Mutations at the interface between a nanobody and Muramidase-2

The target was Muramidase-2 from Eubacteriales, possibly just one domain of it: MEMVQYTVRPGNTLFGIAQFFQTTVNDILKYNNIQTPDAIFVGQVLTVPAGSAETQYHVARPGDSLWIIAQMHGTTVDNLSRLNGLSNPNVIYPGQIIKVR

The starting binder was a nanobody of 119 residues: QLQLVESGGGLVQPGGSLRLSCEASGFTISGYDVGWYRQAPGKQRELVAFITALGRTGYADSVKGRFTISRDNAKNTVYLQMNSLRPEDTAIYYCAAHHSSIYSDDAYWGKGTPVTVSS

Predicted complex (target, then binder):
């Protein structure tokens, strides 16, 4: 994801801004210390975590393991197992599409 | 005791080469995925290269073509050959090993071997 400085314009909502930058309202609130989504105003500068909601995938290659995929993508085996409904990390097939975020 | 011991670090001039070793003690490395990491002062530790138990390798873009990871299971050791070294390769280098058959985040880590690249 990329941190972008965005100035709120008339008619903007956090939802619309989140959709435009491929992020979430909650992520915008988190990075700007805003307690409620209706607490923004025209001219306010937001730090937007652009792409934070973007799904990313890894296509398993022969010899990959779940731990190495986790290391490559800055995540954990636990998170990968949850995202992909995996109960056994050793059952990774070449060509299998692994959601990493 | 179960441990990984890195060796082969030191001071080298730009353009030089070093071969790092990651030797396992108290367990057999052959069933393990191994990663080499580095951490420069004030920076986050980053994955530099990996080799899985089945022999698949990969590299960070910053070291592709200059570094080569290899495995010698008979010597219970994983190597990182570092060629064409640059000052930005200066860091403490760590190896980590994770059993390929176990689904957890647990891994063995070495204590690190420092590498300094300067003229």
């Amino acid at each position: 994801m990329e941190m972008v400085q965005y100035t709120v314009r008339p008619g903007n909502t956090l939802f619309g801004i989140a959709q435009f930058f491929q992020t979430t309202v909650n992520d915008i609130l988190k990075y700007n210390n805003i307690q409620t989504p209706d607490a923004i105003f025209v001219g306010q500068v937001l730090t937007v975590p652009a792409g934070s909601a973007e799904t990313q995938y890894h296509v398993a290659r022969p010899g990959d393991s779940l731990w190495i995929i986790a290391q490559m993508h800055g995540t954990t085996v636990d998170n990968l197992s949850r995202l992909n409904g995996l109960s056994n990390p050793n059952v990774i097939y070449p060509g299998q599409i692994i959601k990493v975020r | 005791q179960l441990q990984l011991v890195e060796s082969g670090g030191g001071l080298v001039q730009p353009g030089g080469s070093l071969r790092l070793s990651c030797e396992a003690s108290g367990f057999t490395i052959s069933g393990y995925d191994v990663g080499w990491y580095r951490q420069a002062p004030g920076k986050q530790r980053e994955l530099v290269a990996f080799i899985t138990a089945l022999g698949r390798t990969g590299y960070a873009d910053s070291v592709k073509g200059r570094f080569t990871i290899s495995r010698d299971n008979a010597k219970n050791t994983v190597y990182l050959q570092m060629n064409s070294l640059r000052p930005e390769d200066t860091a403490i280098y760590y190896c980590a090993a994770h059993h390929s058959s176990i689904y957890s985040d647990d891994a063995y880590w070495g204590k690190g071997t420092p590498v300094t690249v300067s003229s």

The site covered target residues Arg61 to Met72, Thr76 to Asp78, and a loop around Pro89. In the starting model, the target's helical Trp67 and Ile68 lay against binder Asp33, with CDR3 also meeting the tryptophan and CDR2 the isoleucine. Binder framework residue Tyr37 hydrogen-bonded to target Gln71, and binder Arg56 formed a salt bridge with target Asp64.

All structures here were computed, so every effect on binding is a prediction rather than a measurement. Numbering is sequential along each chain, with no antibody scheme. Each trial began from the best design so far, called the reference.

Trial 1 combined Asp33Met, Phe50Val and His98Ile. Asp33 had hydrogen-bonded to target Ser65 and rested against Trp67 and Ile68, Phe50 had covered target Ile68 and Met72, and His98 had touched target Trp67. With these mutations, the binder was expected to bind less tightly. It could not be placed reliably, perhaps because a polar anchor and aromatic packing had gone together.

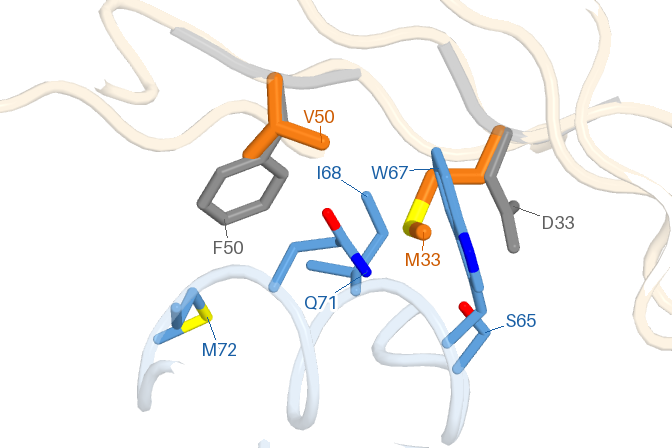
Asp33Met and Phe50Val overlaid on the reference pose, with old side chains gray, new ones orange, and target Ser65, Trp67, Ile68, Gln71 and Met72 blue. Each close-up shows one of several predicted models, with close polar atoms joined by dashes; the discussion ignores those that don't recur across predictions.

Trial 2 made Phe50His, Thr52Asn and Asp105Ser. Phe50 and Thr52 had shared target Ile68, Thr52 had bonded to the target's Gly63 backbone, and Asp105 had lain against target Thr76 and Val77, bonding to the latter's backbone. Binding was predicted to be poorer. No dependable pose emerged, though more polar neighbors would plausibly suit the hydrophobic Ile68 badly.

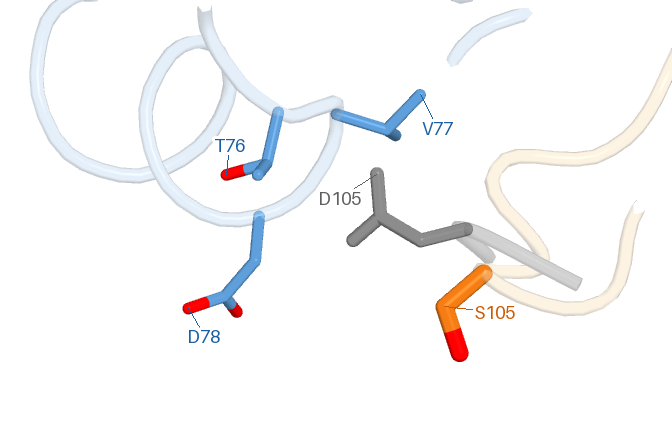
Asp105Ser overlaid on the reference pose, beside target Thr76, Val77 and Asp78.

Trial 3 introduced Leu54Ala, Tyr103Phe and Ser104Thr. Leu54 had touched target Gly63, while the two CDR3 residues had only grazed the surface around target Val77. The computed call was better, and this became the reference. Ala54 still touched Gly63 and Thr104 stayed peripheral, but Phe103 settled against target Leu66, Ser81 and Leu86 through Pro89. Losing the hydroxyl may have let the ring sit closer, although that mutation was not tested alone.

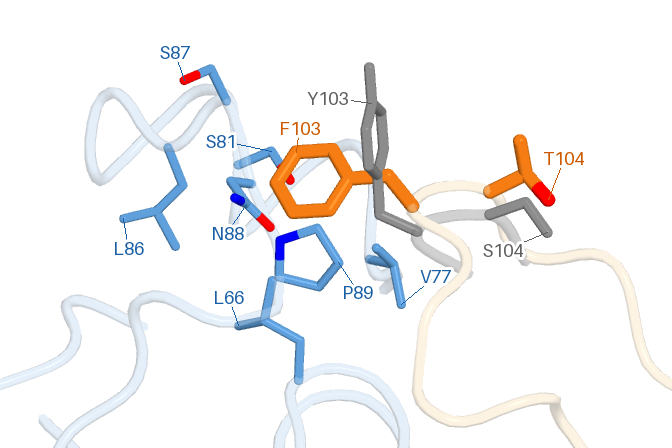
Tyr103Phe and Ser104Thr with target Leu66, Val77, Ser81 and Leu86 through Pro89.

Trial 4 brought His98Lys, Ser100Asn and Phe103Asn. His98 had leaned on target Trp67, Ser100 had brushed target Asn90, and Phe103 had held the patch just described. Computationally, this binder compared favorably with the reference, and all three mutations were carried forward. Lys98 kept the tryptophan contact, and Asn100 bonded to the backbone of target Gly63, from which binder Thr52 and Arg56 withdrew. Asn103 hydrogen-bonded to target Asn90 and to the backbone of Leu66, Trp67 and Pro89. Pairing small amides with exposed main chain may explain the gain.

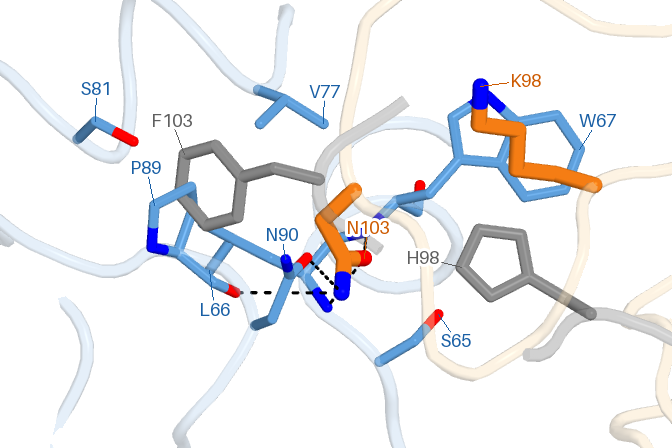
Phe103Asn and His98Lys among target residues including Leu66, Trp67, Pro89 and Asn90.

Trial 5 tested Lys98Ile alone, replacing a side chain that lay against target Trp67. The prediction for this binder was much looser binding, and no convincing pose was found. A β-branched residue may fit poorly beside the indole, where a flexible lysine or flat histidine could lie comfortably.

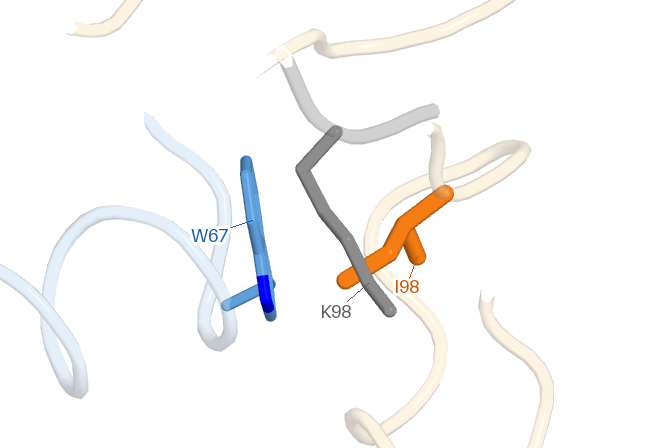
Lys98Ile beside target Trp67.

Trial 6 restored starting residues through Lys98His, Asn100Ser and Thr104Ser. Lys98 had contacted target Trp67, Asn100 had bonded to target Gly63, and Thr104 had scarcely reached the surface. The variant was predicted to bind less avidly than the reference. His98 still met Trp67, but Ser100 lost the Gly63 bond, possibly for lack of reach. Binder Asn103 also lost its bond to the Trp67 backbone and rearranged its bonding to target Asn90.

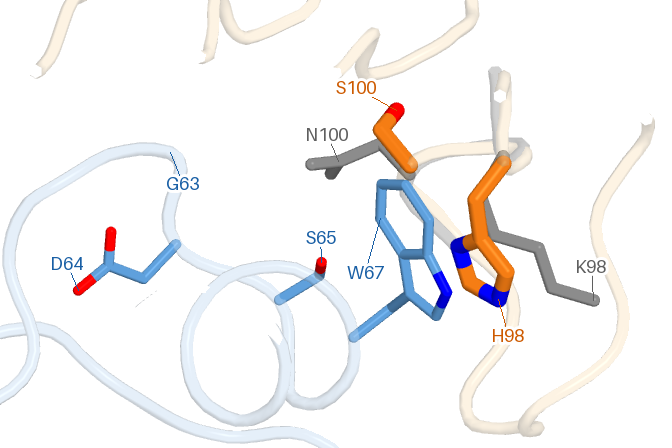
Asn100Ser and Lys98His with target Gly63, Asp64, Ser65 and Trp67.

Trial 7 combined Asp33Asn, Thr52Trp and Arg56Met. Asp33 had bonded to target Ser65, Thr52 had skimmed target Gly63 and Ile68, and Arg56 had paired with target Asp64. With these mutations, the binder was expected to bind far less tightly. There was no trustworthy pose to inspect, but methionine cannot form the salt bridge, and tryptophan may have been too large for its space.

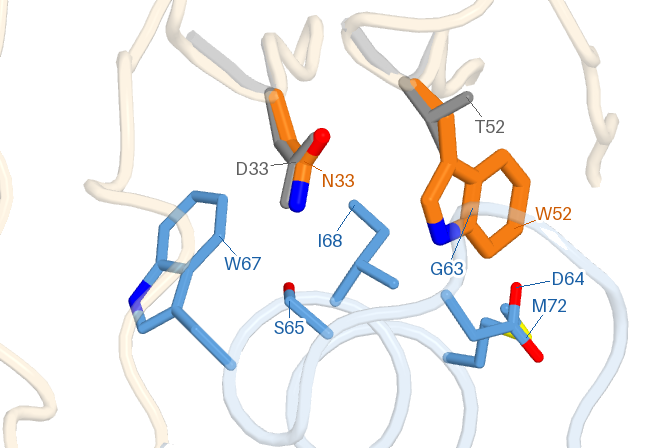
Thr52Trp and Asp33Asn overlaid on the reference pose, near target Gly63 through Ser65, Trp67, Ile68 and Met72.

Trial 8 made Lys98His, Asn100Ala and Asn103Tyr. The lysine had rested on target Trp67, and both asparagines had bonded to the target's main chain. Binding was predicted to be poorer. His98 kept Trp67, Ala100 made no lasting contact, and Tyr103 lay against target Leu66, Asn88 and Asn90, bonding to the Asn90 backbone. CDR2 regained its contacts with target Gly63, apparently without making up for the changes in CDR3.

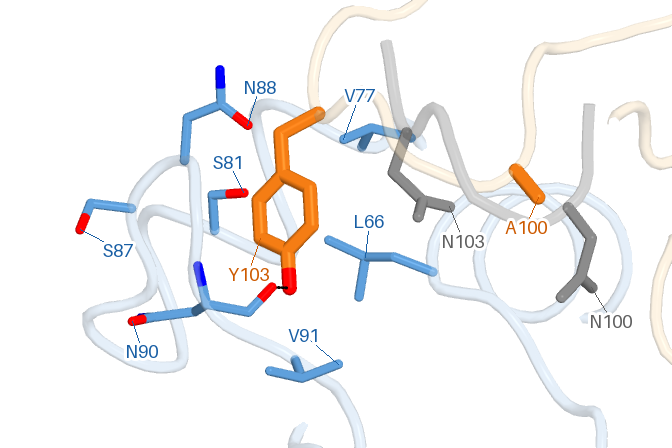
Asn103Tyr and Asn100Ala with target residues including Leu66, Asn88 and Asn90.

Trial 9 introduced Ala54Leu, Lys98Asn and His99Asp. Of the old residues, only Lys98 had a steady partner, target Trp67. The computed call was no real difference, so the reference stayed. Asn98 held that contact, Leu54 reached target Gly63, and Asp99 remained unengaged. Gains in CDR2 may have offset the loss of hydrogen bonds from binder Asn100 to target Gly63 and from binder Asn103 to target Asn90.

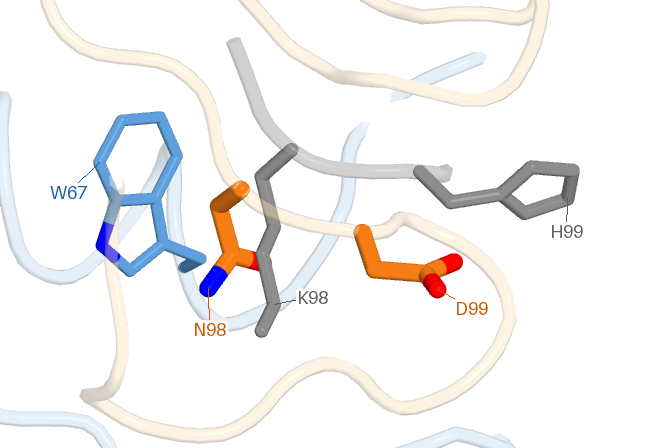
Lys98Asn and His99Asp with target Trp67.

Trial 10 brought Lys98His, Ser101Ala and Asn103Tyr. Lys98 had touched target Trp67, Ser101 had grazed target Asn90, and Asn103 had linked the target's helix to its Pro89 loop. Computationally, this binder compared very unfavorably with the reference and had no well-defined pose. Tyrosine's bulk may have disturbed CDR3, but its effect could not be separated from the others.

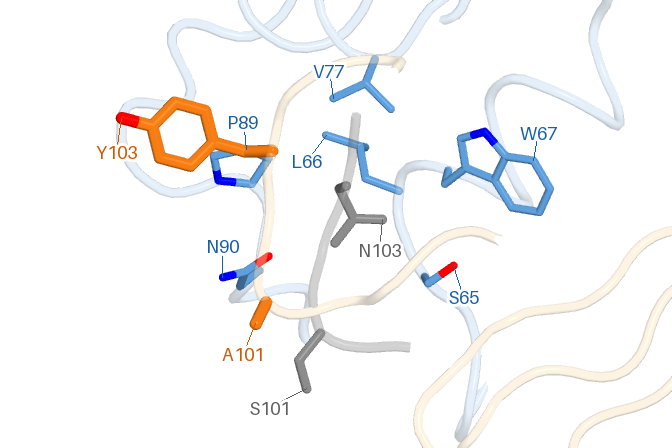
Asn103Tyr and Ser101Ala with target Ser65 through Trp67, Val77, Pro89 and Asn90.

Trial 11 changed consecutive residues with Asn103Gln, Thr104Ile and Asp105Phe. Asn103 had made its backbone bonds, Thr104 had hardly touched the target, and Asp105 had bonded to the main chain of target Val77 and Asp78. The prediction for this binder was much looser binding. Its placement was uncertain, but a phenyl ring cannot replace a carboxylate's hydrogen bonds, and glutamine may have overshot asparagine's partners.

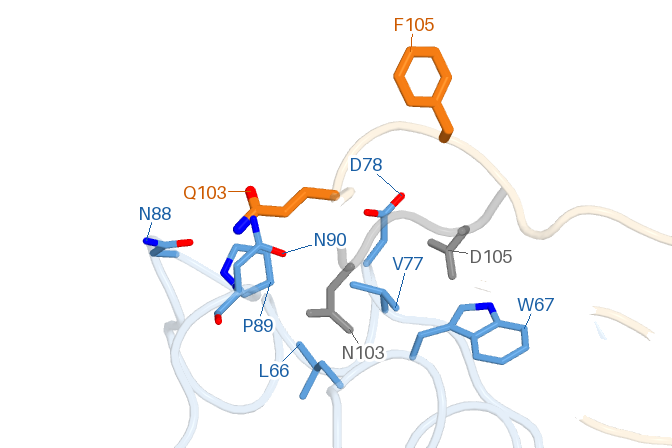
Asn103Gln and Asp105Phe overlaid on the reference pose, near target residues including Leu66, Val77, Asp78 and Pro89.

Trial 12 tested Thr52Ile alone, where the threonine had been only lightly touching target Gly63 and Ile68. The variant was predicted to bind far more avidly than the reference, and replaced it. Ile52 packed against both residues, and binder Arg56 gained a bond to the backbone of target Pro62, while binder Asn103 gave up one to target Asn90. Isoleucine keeps threonine's branching but trades the hydroxyl for an ethyl group, which probably filled a loose hydrophobic space beside Ile68.

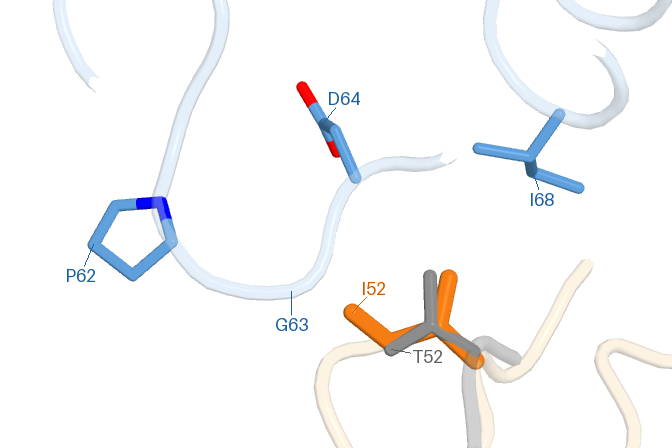
Thr52Ile with target Pro62, Gly63, Asp64 and Ile68.

Trial 13 made Ala96Arg, at a residue just within reach of target Trp67. With this mutation, the binder was expected to bind far less tightly. The complex could not be modeled with confidence. Most likely there was no room for a long, charged side chain so near the indole.

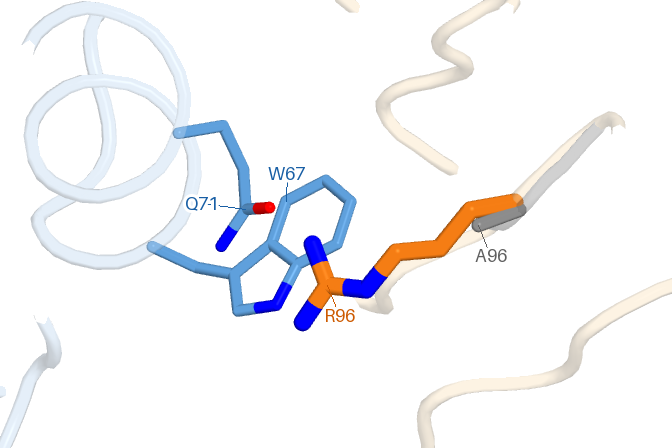
Ala96Arg overlaid on the reference pose, beside target Trp67 and Gln71.

Trial 14 introduced Asp105Glu. The aspartate had sat against target Thr76 and Val77, bonding to the backbone of Val77 and Asp78. Binding was predicted to be much poorer. Glu105 kept no stable contact with the target, although binder Ala96 now packed against target Trp67. Since the charge was unchanged, length probably mattered: aspartate seems to have placed its carboxylate just where the start of a target helix exposes its amides.

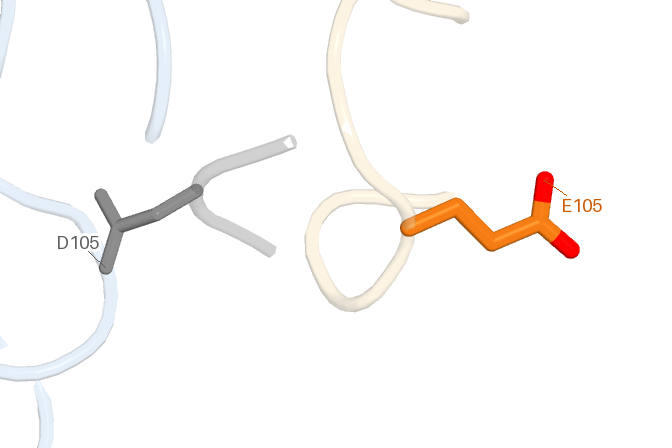
Asp105Glu with the old binder overlaid on the new pose and no target residue near enough to draw.

Trial 15 repeated Lys98His, Asn100Ala and Asn103Tyr, now alongside Ile52. Lys98 had again rested on target Trp67, with the asparagines bonded to target backbone. The computed call was far worse. His98 retained Trp67, Ala100 merely brushed target Ser65, and Tyr103 met target Pro89 and Asn90 without holding the helix. The same set had now lost in two backgrounds, suggesting that better CDR2 packing could not compensate for it.

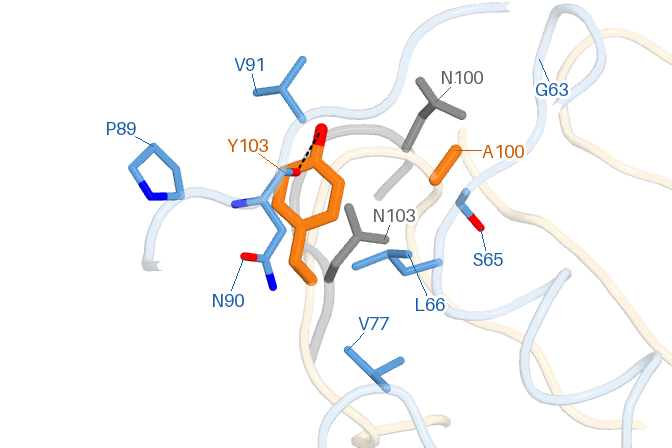
Asn103Tyr and Asn100Ala with target residues including Gly63, Ser65, Pro89 and Asn90.

Trial 16 combined Ser101Thr, Asn103Ile and Asp105His. Ser101 had skimmed target Asn90, Asn103 had bonded to target Leu66, Trp67 and Pro89, and Asp105 to target Val77 and Asp78. Computationally, this binder compared very unfavorably with the reference, and no reliable pose was obtained. Given the glutamate result, losing Asp105 could have been enough, though the other mutations may have contributed.

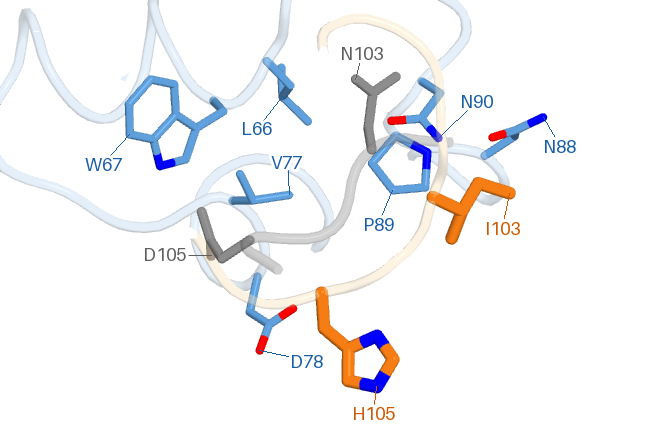
Asn103Ile and Asp105His with target residues including Leu66, Trp67, Val77, Asp78 and Pro89.

Trial 17 tested Asn103Pro alone. The asparagine had nestled against target Ser65, Leu66 and Pro89 while making its backbone bonds. The prediction was binding much like that of the reference, which was retained. Pro103 packed against target Pro89 and Asn90 without those bonds, and binder Ala96 gained contact with target Trp67. The asparagine's bonds thus appeared replaceable, perhaps because a compact proline compensated by stiffening the loop.

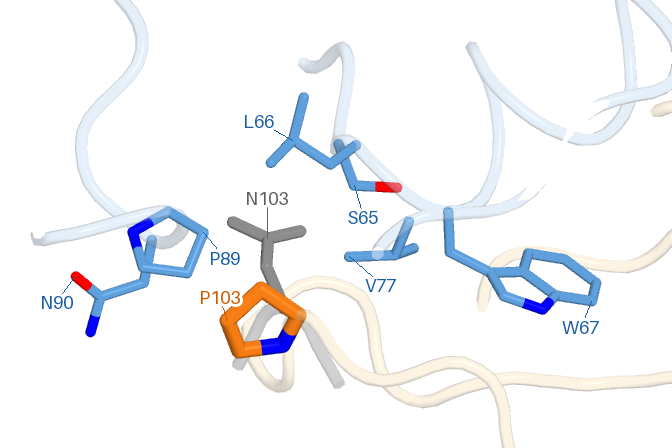
Asn103Pro with target Ser65 through Trp67, Val77, Pro89 and Asn90.

The best design overall came from trial 12: QLQLVESGGGLVQPGGSLRLSCEASGFTISGYDVGWYRQAPGKQRELVAFIIAAGRTGYADSVKGRFTISRDNAKNTVYLQMNSLRPEDTAIYYCAAKHNSINTDDAYWGKGTPVTVSS

It carried Thr52Ile, Leu54Ala, His98Lys, Ser100Asn, Tyr103Asn and Ser104Thr. It was predicted to bind far better than the starting nanobody, with moderate confidence in the modeled interface.

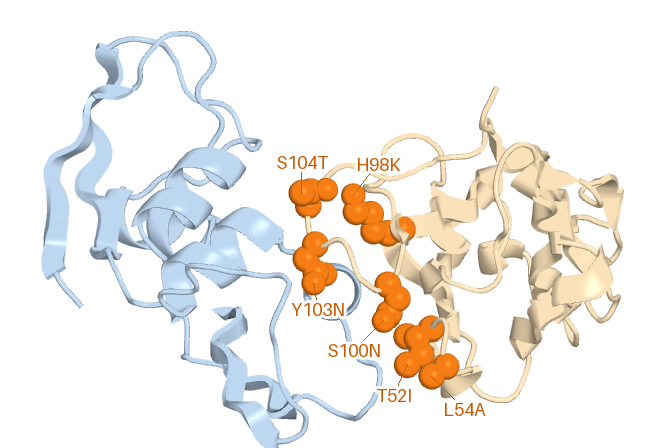
The final complex, with the target pale blue, the binder pale orange and the side chains that differ from the start as orange spheres.

Against this target, the predictions favored close hydrophobic packing on the helix, bordered by hydrogen bonds to exposed backbone. Binder Phe50 and Ile52 covered target Ile68, and isoleucine at 52 was the only gain traced to a single mutation. Around target Trp67, the models preferred a small alanine to arginine at binder position 96, and lysine to isoleucine at 98. Binder Asp33, Tyr37 and Arg56 supplied polar partners for target Ser65, Gln71 and Asp64, though none was tested alone.

Elsewhere in the binder's CDR3, the predictions favored aspartate at 105, where even glutamate was very costly, and a compact residue at 103, either asparagine or proline. Asparagine at 100, reaching the target's Gly63 backbone, also looked useful, but only on evidence from combined mutations. The same caution applies to avoiding tyrosine at 103 and tryptophan at 52. The clearest things to avoid were a long charged side chain at 96, isoleucine at 98, and extra length at 105.